Substitutions in a minibinder against a DUF4174 domain

The target is a DUF4174 domain-containing protein from Ahrensiaceae.

Target sequence: MKGMKHVVSAFLAALLMATVPSGPAVAADPLADLQWKNRILLMFAKSRSDASLDKQVDVLREVRPELRERDLIVLRTAGNEETRAAIGYTSLNNGAARQLRQRFKPESSRLTIILVGKDGQEKQRWNRVVEPEEIFKIIDAMPMRQQEAGESETDS

Starting binder: PPSDPPTPEEREALREAAEFLGEPLTPREREAVRLLVRAARADREARGETPEQAPGHLDIYLL

Here is the predicted structure of the unmutated complex.
């Protein structure tokens, strides 16, 4: 019962790539299962002590209800090295941060903020602290955000 | 959404996320954390790595 829509979708994605993908490496894409569920704000910083990163977190924390209302989660990757210590609330020593850097290719010396829509595609990036209002303006213009009044299954 | 009981790794990530946030996670936030943990675990297992061998750092902020 559950295979037909998912099979067709994966089939179409594979056909759209010019190279023959060896099947979707979607299992290696840390964001794949969030598609159609969450918008994502990716934050790439040089280190965990980056002052611009701290400022970005602070301004976003002040508008947490507005983030939640838009299904926007915030993911931070900081540092450029492997850390073996268990980390705070993720505790994940994994390659997800490396894969995100490989996919999105942020500049290594500057704070990079990237908005990813529910369709899994990059919508905007900035190399500075971004006011939440700029982010909300972009999200609120998306067709899927506008459909929240009645129909919410379409692409962003 | 994942309806299975969370794995031990997922439970720990959920607990840590709620502690960091300072309040309970919403159902959508719990689902997002669980999906990210599952993706990271699948990637680690595909490379044949244990948690100690899979360097990297991803902070999930549910601000």
């Amino acid at each position: 019962m559950k295979g037909m829509k998912h099979v067709v979708s994966a089939f179409l994605a594979a056909l759209l790539m010019a190279t023959v993908p060896s099947g979707p490496a979607v299992a290696a894409d840390p964001l794949a299962d969030l598609q159609w569920k969450n918008r994502i704000l990716l934050m790439f910083a040089k280190s965990r002590s980056d002052a611009s990163l701290d400022k970005q977190v602070d301004v976003l924390r002040e508008v947490r209800p507005e983030l939640r209302e838009r299904d926007l989660i915030v993911l931070r990757t900081a540092g450029n090295e492997e850390t073996r210590a268990a980390i705070g609330y993720t505790s994940l020593n994994n390659g997800a941060a490396r894969q995100l850097r490989q996919r999105f290719k942020p500049e290594s010396s500057r704070l990079t903020i990237i908005l990813v829509g529910k369709d899994g595609q990059e919508k905007q990036r900035w190399n500075r602290v971004v006011e939440p209002e700029e982010i909300f303006k972009i999200i609120d213009a998306m067709p899927m955000r506008q459909q929240e009044a009645g129909e919410s299954e379409t692409d962003s | 959404p994942p309806s299975d009981p969370p794995t031990p790794e997922e439970r720990e990530a959920l607990r840590e996320a709620a502690e960091f946030l300072g309040e309970p996670l919403t159902p959508r936030e719990r689902e997002a954390v669980r999906l990210l943990v599952r993706a990271a675990r699948a990637d680690r297992e595909a490379r044949g790595e244990t948690p100690e061998q899979a360097p990297g750092h991803l902070d999930i902020y549910l601000l």

All structures here are computer models, and every effect on binding is predicted from them rather than measured.

Design 1. Are L35P, in the binder's second helix, and P55R, in a loop, worth making? Result: Probably not; binding is predicted to fall. L35 rests against target D33 and L34, while P55 only grazes the target. The variant cannot be placed reliably. Proline may disrupt the helix, though neither substitution is tested alone.

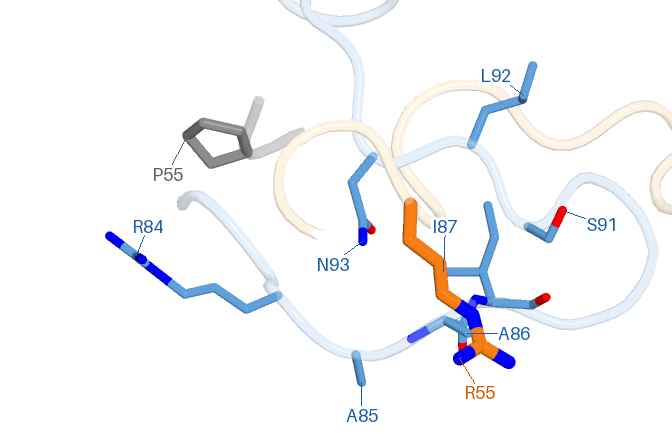
P55R laid onto the earlier pose near target S91, L92 and N93, with the old side chain gray, the new one orange and target residues blue. The close-ups each come from a single predicted structure, whose polar contacts are dashed; only those that persist from model to model count as bonds in the text.

Design 2. Do E31D and D43A, both in the second helix, make the binder stick better? Result: No, predicted binding stays roughly level. The shorter D31 loses the salt bridge to target K37, and A43 trades a hydrogen bond to target Q99 for contact with G95. Both polar links seem dispensable here. The starting binder remains the running best.

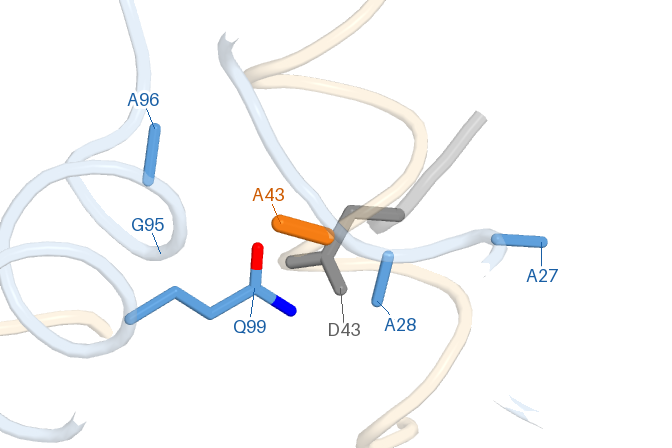
D43A with target G95, A96 and Q99.

Design 3. Would you keep or drop R28Y with A40H, both in the second helix? Result: Drop them; predicted binding suffers badly. R28 forms a salt bridge with target D71, and A40 sits against target N94. No dependable pose emerges, so lost charge pairing and crowding are only possible causes.

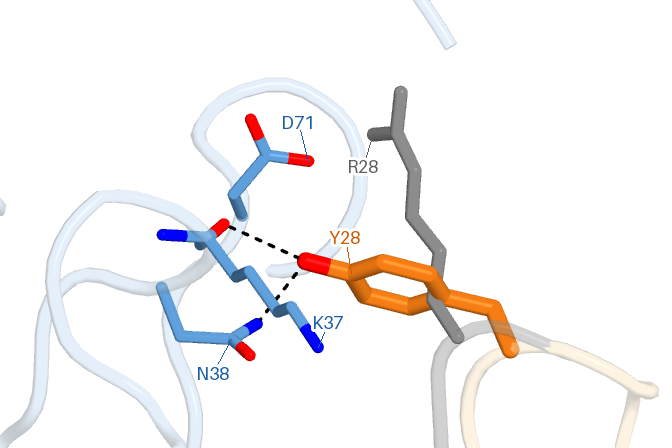
R28Y with target K37, N38 and D71.

Design 4. Is it worth combining E31S in the second helix, H57L in the strand and L62K near the C-terminus? Result: Probably not; a steep fall in binding is predicted. The original residues pair with target K37, hydrogen-bond to R48 and lean on I73, respectively. A charge beside hydrophobic I73 could be costly, but the variant's placement is too uncertain to tell.

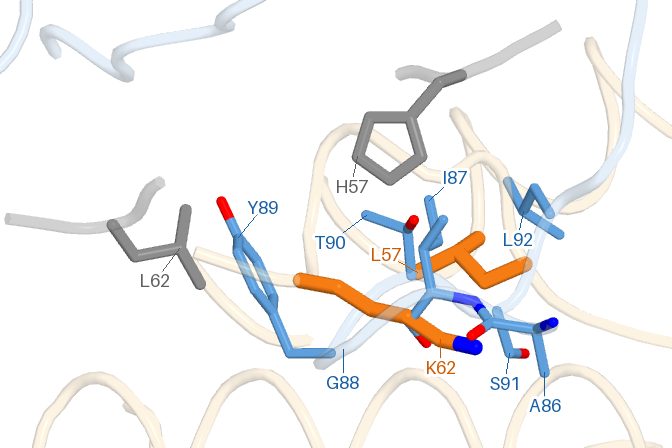
H57L and L62K laid onto the earlier pose, near target I87 through L92.

Design 5. Does R44L, in the second helix, improve binding? Result: No, little change is expected. Leucine settles against target N93, which arginine only brushes. Packing grows elsewhere, but binder D43 loses its hydrogen bond to target Q99, so gains and losses may cancel. The substitution is not carried forward.

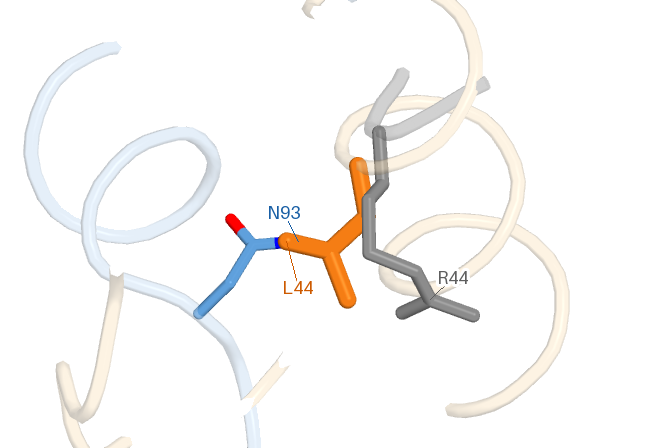
R44L beside target N93.

Design 6. Should A32L and L35M in the second helix, with H57Y in the strand, be kept? Result: Drop them; modelled binding weakens. A32 lies close to target L34, N38 and I73, L35 covers D33 and L34, and H57 bonds to R48. Larger or longer side chains may fit poorly, though no trustworthy pose shows where.

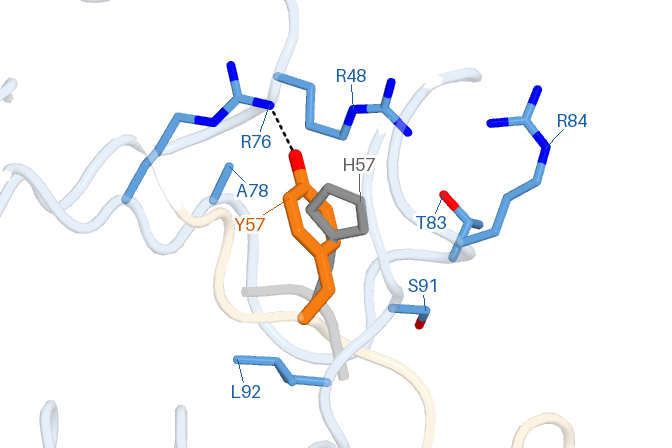
H57Y with target R48, R76 and T83.

Design 7. Are R47L, in the second helix, and Y61M, in the strand, worth making? Result: Not for binding; no real change is expected. L47 removes a positive charge near target R98. M61 contacts target R76, G88 and Y89, but gives up tyrosine's packing on V57 and V74 and the hydrogen bonds to V74 and R76. Relieved repulsion may offset those losses. The running best stands.

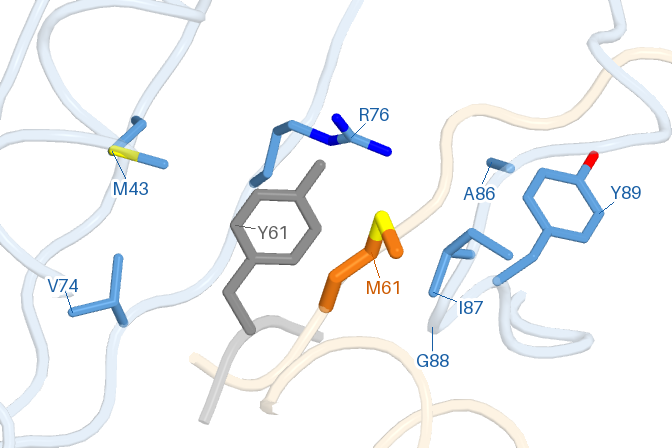
Y61M with target V74, R76, G88 and Y89.

Design 8. Does F20N, in the first helix, make the binder stick better? Result: Yes, binding is predicted to improve. Phenylalanine hardly reaches target R61, whereas asparagine nestles against target G88 and Y89 and hydrogen-bonds to their backbone. Binder A13 and E16 also pick up target T90. A small amide seems well suited to this loop's available backbone groups. This becomes the running best.

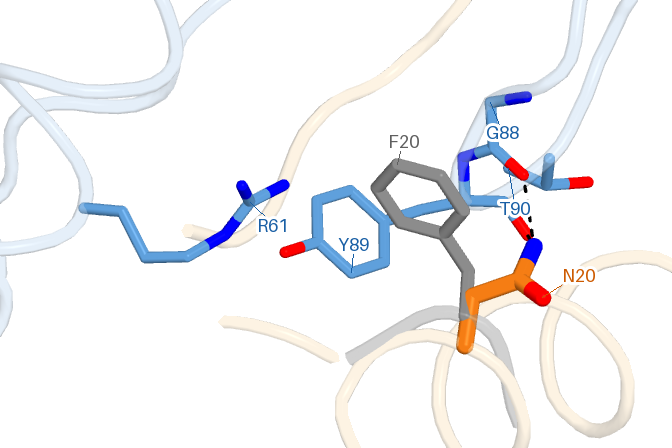
F20N with target R61, G88, Y89 and T90.

Design 9. Would you keep A17S and A32S, one in each helix, with Y61F in the strand? Result: Keep them; predicted binding improves. S17 hydrogen-bonds to target T90, replacing alanine's backbone bond to Y89. S32 exchanges packing on target I73 for a hydrogen bond to N38. F61 loses the hydroxyl bond to target R76, retains the ring's packing and adds M43. Serine offers a hydrogen bond with little extra bulk, but the credit cannot be divided. All three join the running best.

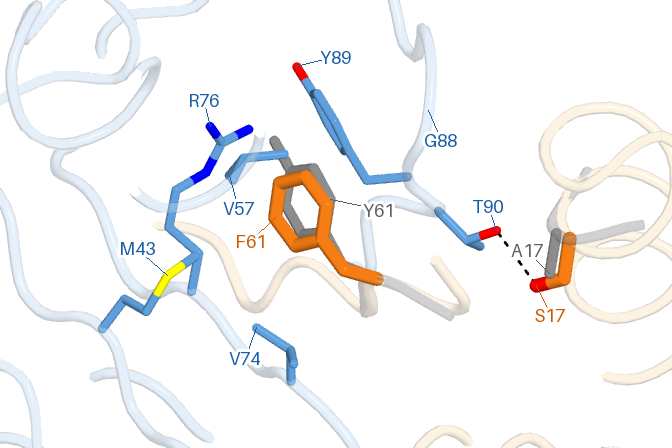
Y61F and A17S with target M43, V74, R76 and T90.

Design 10. Is L21F, in the first helix, worth it? Result: Probably not; binding is predicted to drop sharply. Leucine lies against target R64, and phenylalanine reaches R68 as well. However, the binder shifts and S17 loses its hydrogen bonds to target T90. The ring probably takes more room than this site allows.

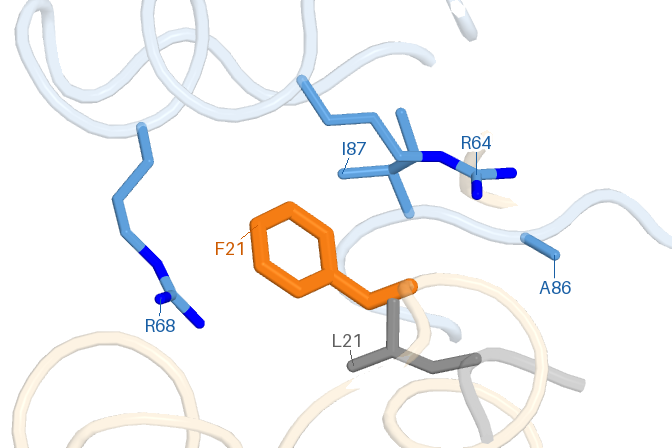
L21F with target R64 and R68.

Design 11. Do T26W, between the helices, and L35Q, in the second helix, strengthen binding? Result: No, computed binding is much worse. T26 only skims target R68, while L35 packs against D33 and L34. Glutamine would put a polar group on that leucine contact, but with no convincing pose, the bulky tryptophan is also suspect.

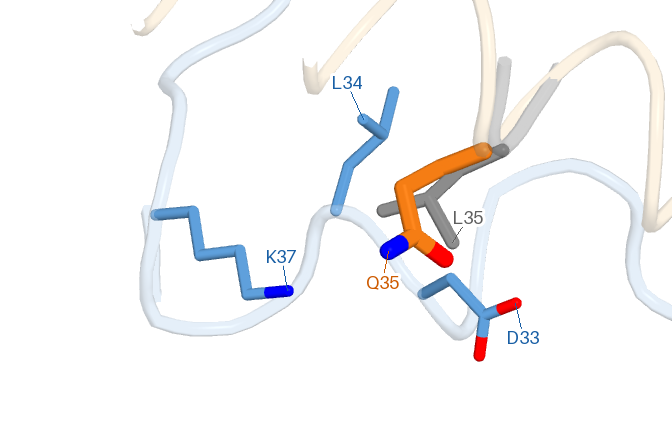
L35Q with target D33, L34 and K37.

Design 12. Keep or drop E29D in the second helix, with G56Y and L58S in the strand? Result: Drop them; a large loss of binding is predicted. E29 pairs with target R64 and R68. G56 and L58 make backbone bonds to target N94 and L92, and L58 also contacts L75. The model cannot settle on a pose; shorter reach, added bulk and lost hydrophobic contact could each contribute.

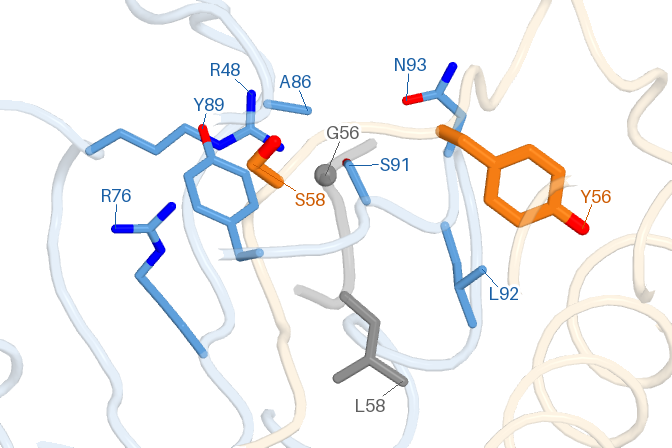
L58S and G56Y laid onto the earlier pose, near target S91, L92 and N93.

Design 13. Are P24L, between the helices, and I60M, in the strand, worthwhile? Result: Probably not; predicted binding falls a long way. P24 has little contact with target R68. I60 sits against target L75 and L92 and forms a backbone bond with T90. Branched isoleucine generally suits strands better than methionine does, although the variant's uncertain placement leaves the cause open.

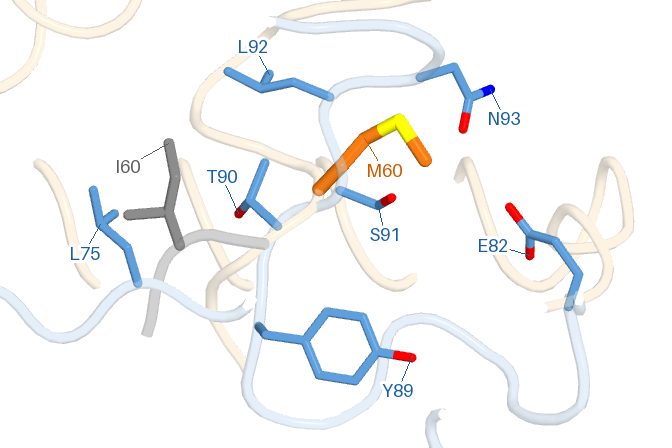
I60M laid onto the earlier pose, near target L75, T90 and L92.

Design 14. Does pairing L35S in the second helix with G56Y in the strand help binding? Result: No, it is expected to weaken greatly. Serine scarcely reaches target D33 and L34. Y56 contacts target L92 and N93, but its backbone bonds to L92 instead of N80 and N94, suggesting that the strand has slipped. Binder S17 also lets go of target T90.

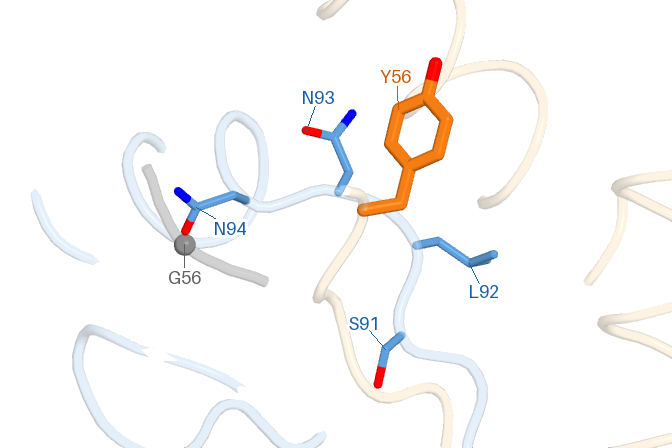
G56Y near target L92, N93 and N94, with the old binder laid onto the new pose.

Design 15. Would you keep R47N, in the second helix, with E49W in the following loop? Result: Keep them; modelled binding improves. N47 makes no lasting contact but removes the like charge beside target R98. W49 lies against target G95, where glutamate only grazes R98. Less repulsion and a broad ring against glycine could both help. The pair enters the running best.

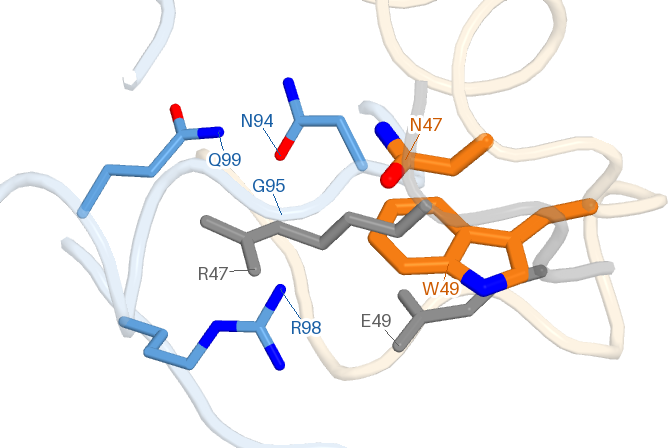
E49W and R47N with target G95 and R98.

Design 16. Is E23T, between the helices, worth trying with I60M in the strand? Result: Probably not; much weaker binding is predicted. Neutral T23 gives up the salt bridges to target R64 and R68. M60 keeps the backbone bond to target T90 and contact with L75, but loses I73 and L92. Either loss could matter.

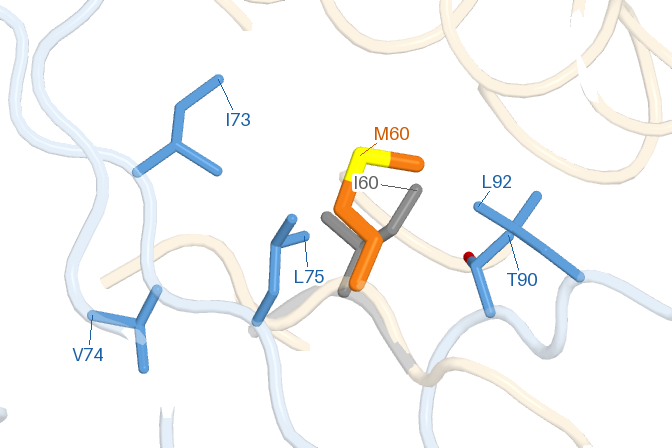
I60M with target I73, L75, T90 and L92.

Design 17. Do E31M in the second helix, with I60M and F61L in the strand, improve binding? Result: No, predicted binding is far worse. M31 leaves target K37, M60 again loses I73 and L92, and L61 loses M43. Design 2 tolerates losing the K37 salt bridge, which suggests that thinner packing along the strand matters more.

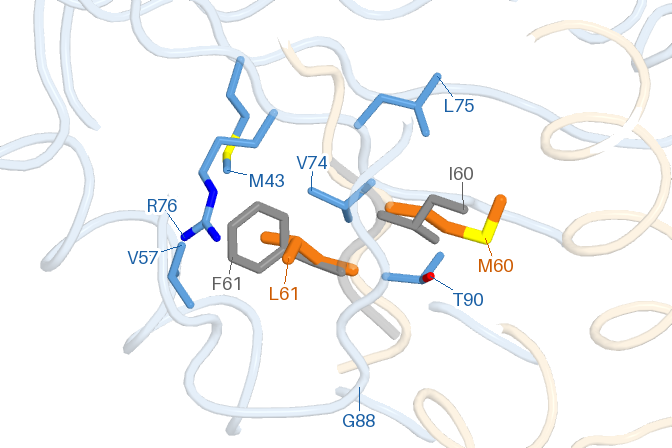
F61L and I60M with target M43, V74, L75 and T90.

Design 18. Should L21Y and A40I, one in each helix, be kept along with the C-terminal L63E? Result: Drop them; computed binding declines steeply. L21 contacts target R64, A40 fits against L92 and N94, and L63 lies among V57, L60, R61 and L67. No reliable pose is found. Y21 may crowd its site as F21 seems to, and E63 brings charge to a largely hydrophobic patch.

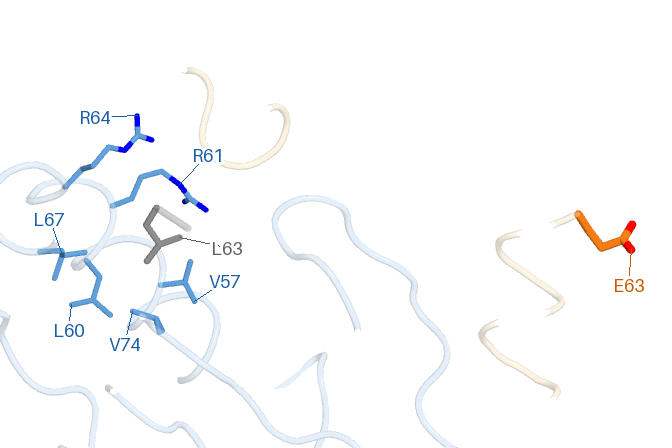
L63E laid onto the earlier pose, near target V57, L60, R61 and L67.

The best overall is design 15, which carries A17S, F20N, A32S, R47N, E49W and Y61F. It has a confidently modelled interface and is predicted to bind far better than the starting binder.

Final binder: PPSDPPTPEEREALRESAENLGEPLTPRERESVRLLVRAARADREANGWTPEQAPGHLDIFLL

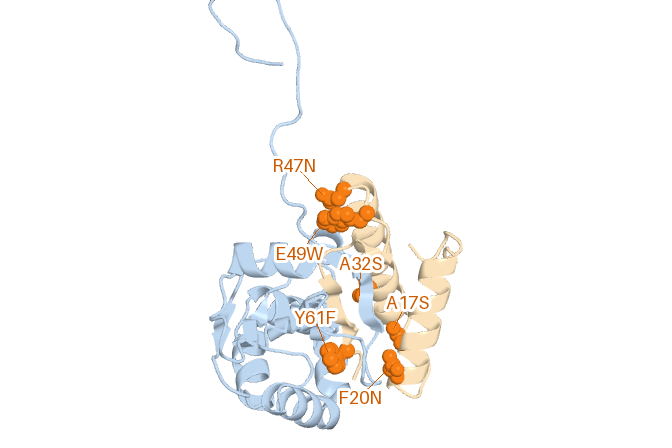
The final complex, with the target pale blue, the binder pale orange and the side chains that differ from the start as orange spheres.

For this target, the predictions favor a binder strand, positions 56 to 61, that makes backbone bonds to target V74 to A78 on one side and T90 to N94 on the other. The best design has glycine at 56 and hydrophobic L58, I60, F61 and L63 along and just beyond this strand. In the first helix, it pays to have asparagine at 20 for the target's G88 and Y89 backbone, and leucine rather than phenylalanine at 21.

Other preferences are less certain because they come from combined substitutions. The predictions favor serines at binder positions 17 and 32 for target T90 and N38, acidic residues at 23 and 29 for target R64 and R68, and arginine at 28 for target D71. They also favor leucine at 35, alanine at 40, a neutral residue at 47 and tryptophan at 49. They argue against replacing L35 or adding bulk at 40 or 56, and against methionine at 60, since every design with one of those changes is predicted to bind worse.